The target is a thiopeptide-type bacteriocin biosynthesis domain-containing protein from Streptosporangiaceae.

Target sequence: MTPHEAEVIWVSAHIFHQGPLDRLVTEVAGPLFVELAAAGLSTQGFFLRYWEGGPHLRFRVRLLPGADAAETRRLIRERACAYLRRYPSQDVLDREEYARLAEVLAAREGLTGHARELYPNDSVQFISYRPEHHRYGRGPSLEAVERHFAESSRIALELLHAGLTIPQRGAVWLTMLMATWLLAGSRGEDAFRPWPDARKEQAFDRERERLTGLARHARQLTLRPPDPEAQGVLAAWHGSVARLADALAASGFTATRTATVLDLCAHLLANRLGIRIQDEARLRYLASRALDEAEVTV

Starting minibinder: MALIRIYPEGNRVDVDNEEDIADFLDFVEHEIYMFYLLNPDRGEFKRFVREIIEIIEEALSESKNEEVKEELRRFLRWLRDLLKQ

Folding the sequences together gives this model.
């Protein structure tokens, strides 16, 4: 361990809430990022929506050098608990249902030890952030991913504050997904054969011109990258993904591993936007079809 | 009428409702894709798919809607094809 290596301290709060999370994100997470920065405690943080131990928001901030971790936790708890008291939720998930779902989700993520019991609903738990080093590496690659997570959280907050409807969030995310794939040079795992579902193809047919137009826009964004000073969430997303891809390559990631990380980052943006997993599946099908259509009709 | 809850959305799945099943199958497909993406170990992937098959077979046995049952049988064929890769 080098004597100049700075110790990085993260504070990670899990805010358990079995109600809608959008309002928790916009009324608690967003203002907390601003308040913590103004207090000199943290200028970098991100959030995720997660399942382990019950539905919750993961709120993570990197402490500034010398920042008081106990004060940071106190502020987070105070703001989150005030929200939970004002907007209590009902326990809609029982122990048996949780246990079954948790086994499937833990297997998906390769977890060997997950919480088998529910945490108290409408509670705040400080649980250590454990970076996924097997996915993101260590040092510069992990730091680049964490910077991207912070940028992705800001983009998600901007879209949520704009009051986009669920279909509007889907359309924006679909464009961002296609831009991500084009930048990566691959659509995640192109060898994966999705389940043949006529309903998804019918949905594409109904929206063919609009979806193909979005694909052409995403392609133009990739061919003519936005000016670094360009405003808007698409420009911000493209810049964030491009910087992450460069940092991963500089850290020795293969093109395939980079594409996998970028596809996962797009999934995590859908997560931050509250796009349901089944809706993400449909949007991925539509994005793939739209890109295929745009290539044929160039 | 059997109910299968899916998480993290907390949605209930009515195995006799065609729209609920369509949503559930899209959810399950996505979970399989994410596993495929995140876990390159072929043996672990097949174990995960076999666990999913058990869940789908349970839904099939409990459903009383013939249109849903046909959909579940088609999905099971797709799952079994994944095991052959």

Nothing here is measured; all structures and effects on binding are computed predictions.

Should D26E be made in the binder's first helix, recognition of the target is predicted to deteriorate sharply. D26 forms salt bridges with target K200 and R282 and rests against Q278. The longer glutamate pairs with target R199 instead, the binder shifts, and its D23 loses target R276. Keeping the charge is evidently not enough, and the starting sequence remains the working design.

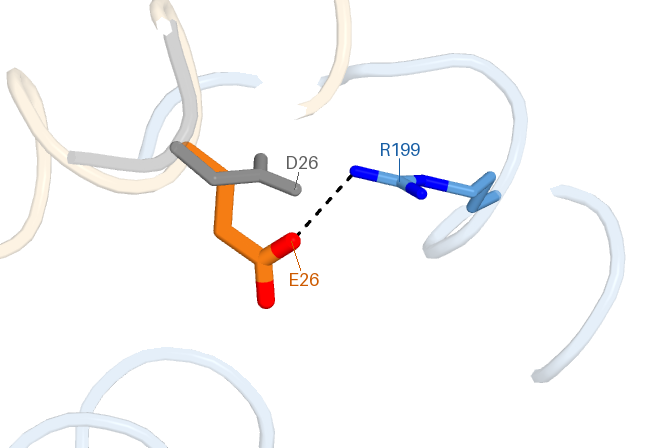
D26E beside target R199, with the old binder overlaid on the new pose, the old side chain gray, the new one orange and target residues blue. These views use one predicted model apiece and draw its polar contacts as dashes; the text goes by what most predictions agree on, which may be fewer bonds.

Should the binder carry F75W in its third helix, its predicted affinity falls steeply. Either ring lies against target W195, but in the mutant binder E29 loses its packing and backbone hydrogen bond there, and binder H30 loses its hydrogen bond to target E280. The larger ring may disturb how the first helix sits. F75 stays.

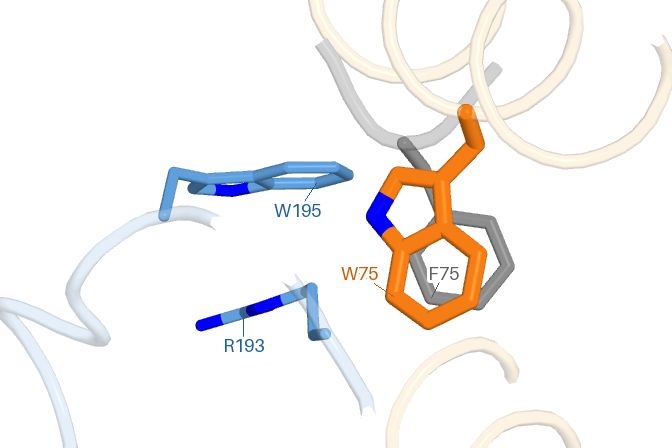
F75W with target R193 and W195.

With D26S, the modelled binder appears to hold the target about as tightly. Serine keeps the contact with target Q278 and gives up both salt bridges, but it also removes a negative charge close to target D197. Loss and relief may roughly cancel. The replacement is not carried forward.

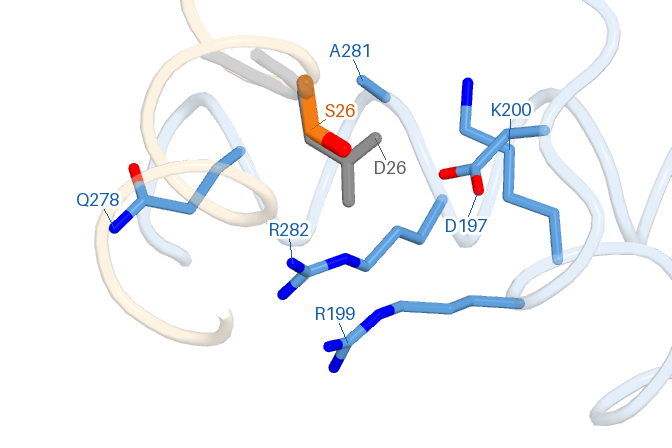
D26S with target D197, R199, K200, Q278, A281 and R282.

For E9D, in the binder's N-terminal loop region, the computed consequence is improved binding. E9 lies against target R276, whereas the shorter aspartate only grazes target P55 and V92. Nearby, binder I6 gains packing against target E97, and binder P8 against target L105. The benefit may come from these neighbours settling onto the surface. This mutant becomes the working design.

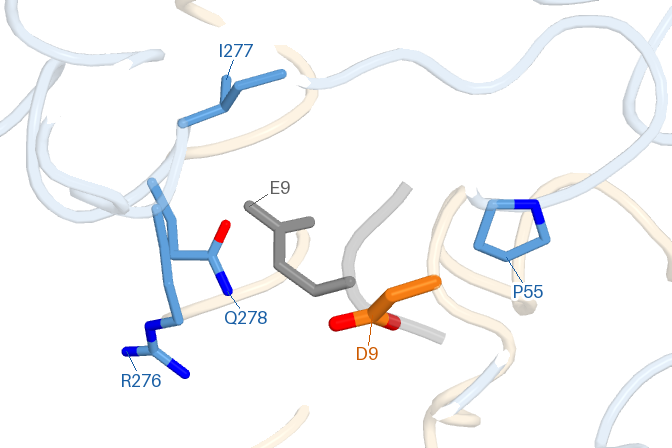
E9D with target P55, R276, I277 and Q278.

When R5E is introduced into the working design, predicted binding is greatly weakened. Loop residue R5 pairs with target E97 in the starting design but by now has no stable partner, and glutamate finds none either. Yet the binder shifts, its I6 and P8 lose their packing, and its R12 loses a salt bridge to target E97. Reversing the charge near that acidic residue may unsettle the loop. R5 is retained.

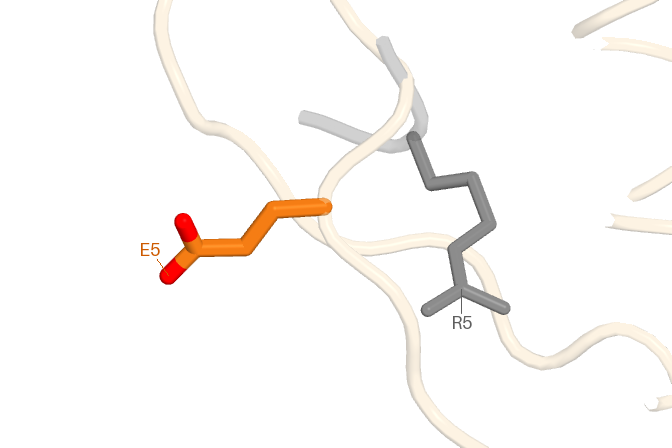
R5E, with the old binder overlaid on the new pose and no target residue near enough to draw.

Y33K, in the first helix, appears strongly detrimental to modelled binding. The tyrosine lies against target E189 and F192 and hydrogen-bonds to D263. Lysine keeps only the F192 contact and forms no salt bridge with either acid, while binder L37 loses touch with target D263. The site seems to suit a ring with a hydroxyl better than a flexible positive side chain. Y33 stays.

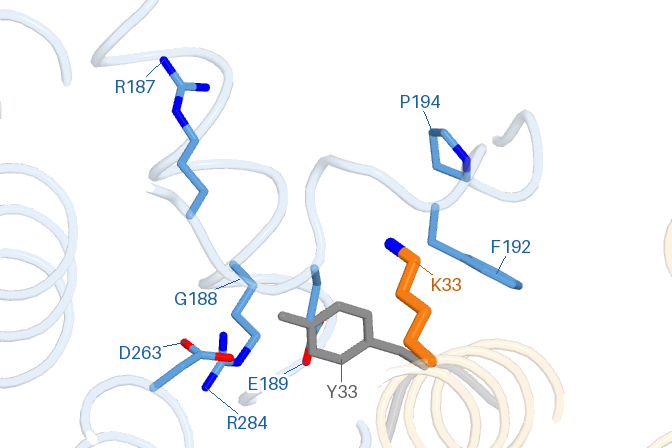
Y33K among target residues including E189, F192, D263 and R284.

Should Y7E be made in the binder's loop, recognition is expected to deteriorate greatly. Y7 only brushes target L101 and Q278, and glutamate is similarly loose beside target R276 and I277. However, binder I6 and P8 again lose their packing, as does binder D26 against target R282. The tyrosine may matter mainly for positioning the loop, and it is kept.

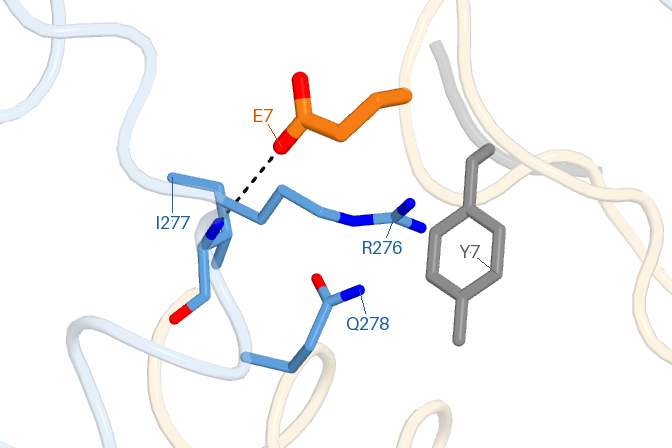
Y7E with target R276, I277 and Q278.

Should the binder carry D26Q, its computed affinity falls. Like serine, glutamine touches target Q278 without the salt bridges to K200 and R282. Since serine is tolerated and glutamate is not, extra length is a likelier problem than lost charge alone. The working design keeps D26.

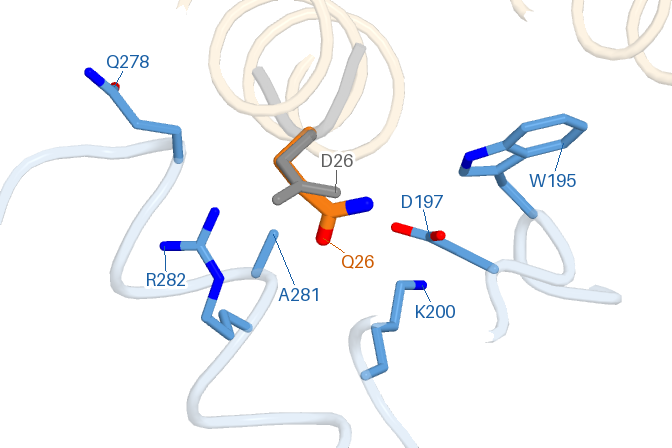
D26Q with target W195, D197, K200, Q278, A281 and R282.

With L38F, at the end of the first helix, the binder is predicted to bind much less tightly. L38 nestles against target R135 and L264. Phenylalanine keeps both and adds target E109, but the binder moves, and the loop contacts of its I6, P8 and R12 disappear. The ring is probably too bulky to fit without displacing the binder. The mutant is set aside.

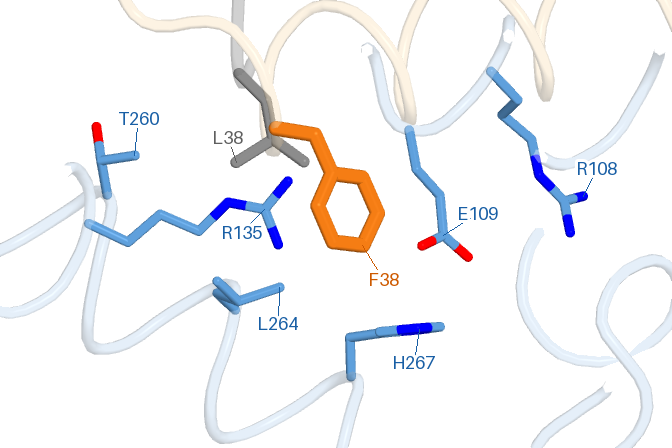
L38F with target R108, E109, R135, T260, L264 and H267.

For D23Y, earlier in the same helix, the predicted consequence is far worse binding. D23 forms salt bridges with target R276 and R282. Tyrosine keeps the contact with target Q278 and adds a hydrogen bond to D279, apparently a poor exchange for a carboxylate engaging both arginines. D23 is retained.

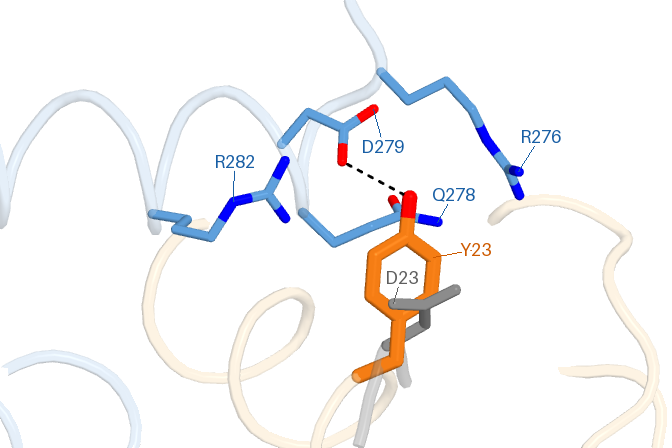
D23Y with target R276, Q278, D279 and R282.

When D26T is introduced into the working design, modelled binding is weakened. Of the aspartate's contacts, threonine keeps only target Q278. Binder R5 gains contacts with target V92, L93 and E97, but binder I6, H30 and L37 each lose an interaction. Compared with serine, threonine's branched side chain may sit less comfortably in this helix. D26 stays.

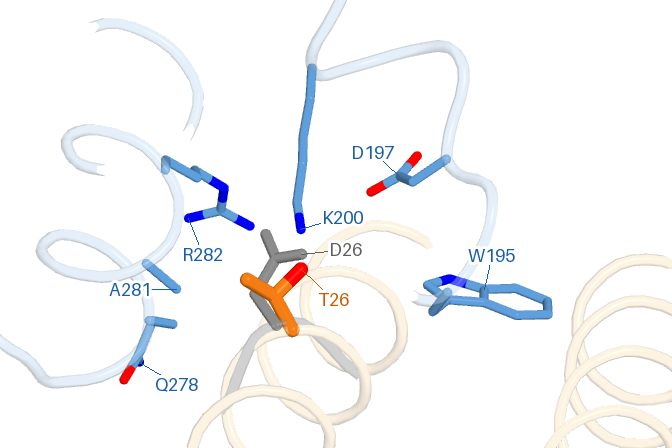
D26T with target W195, D197, K200, Q278, A281 and R282.

L37Y, also in the first helix, appears highly detrimental to predicted binding. Tyrosine retains leucine's packing against target G188, T260 and D263 and even adds a hydrogen bond to T260. Elsewhere, binder H30 loses its hydrogen bond to target E280. Extra bulk may be responsible, though the contacts do not explain so large a loss. L37 is kept.

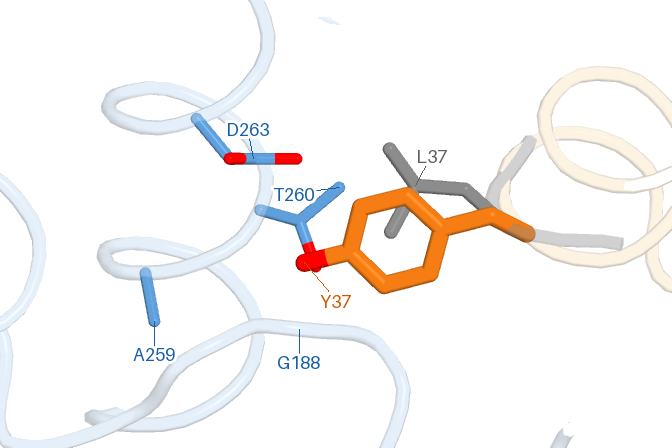
L37Y with target G188, A259, T260 and D263.

Should E71D be made in the third helix, recognition of the target is predicted to improve. E71 forms a salt bridge with target R199 but also approaches the negatively charged D197. Aspartate keeps the bridge without that close approach, which plausibly relieves repulsion. Binder Y7 also gains packing against target Q278, and binder L25 against target W195. The replacement joins E9D in the working design.

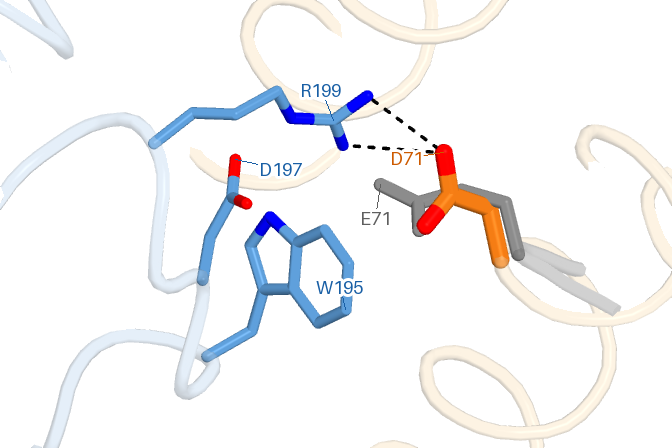
E71D with target W195, D197 and R199.

Should the binder carry P8W in its loop, its expected affinity holds roughly steady. Proline sits against target W51 and L105, while tryptophan merely skims target L101. The contacts do not show why losing that packing costs so little. The mutant is not adopted.

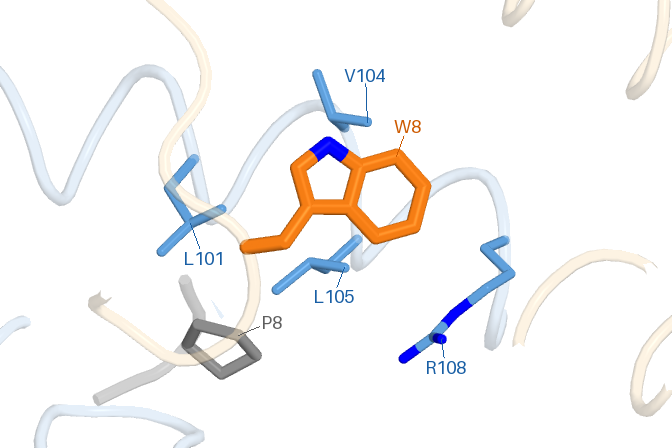
P8W with target L101, V104, L105 and R108, the old binder overlaid on the new pose.

The best design carries E9D and E71D and is predicted to bind better than the start: MALIRIYPDGNRVDVDNEEDIADFLDFVEHEIYMFYLLNPDRGEFKRFVREIIEIIEEALSESKNEEVKEDLRRFLRWLRDLLKQ

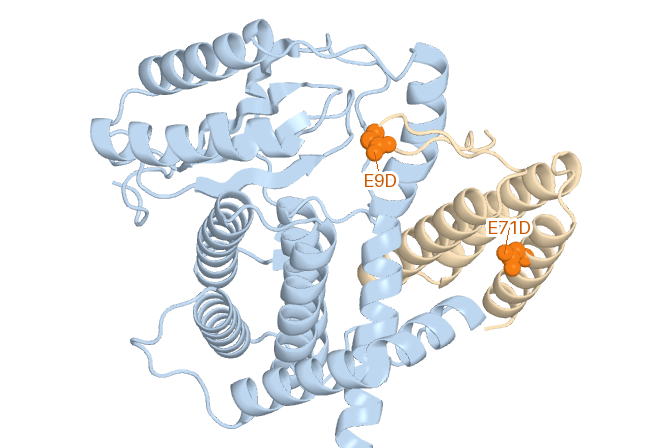
The final complex, with the target pale blue, the binder pale orange and the side chains changed by E9D and E71D as orange spheres.

The predictions favor a binder whose first helix carries most of the interface. They favor aspartate at binder position 23 for target R276 and R282, tyrosine at 33 for target F192 and D263, and leucines rather than aromatic rings at 37 and 38. Position 26 suits aspartate or serine, while longer side chains and threonine fare worse. Binder E29, H30 and E31 add polar contacts with target K200, E280 and R108 respectively, though these positions are untested.

In the third helix, binder F75 and the untested W78 lie against the target loop around W195, with phenylalanine preferred over tryptophan at 75. A short acid at binder position 71 reaches target R199 while avoiding D197. In the binder's N-terminal loop, the predictions favor aspartate at 9 and disfavor glutamate at 5 or 7. Added bulk in the interface helices is best avoided, since even replacements that gain a local contact lower predicted binding.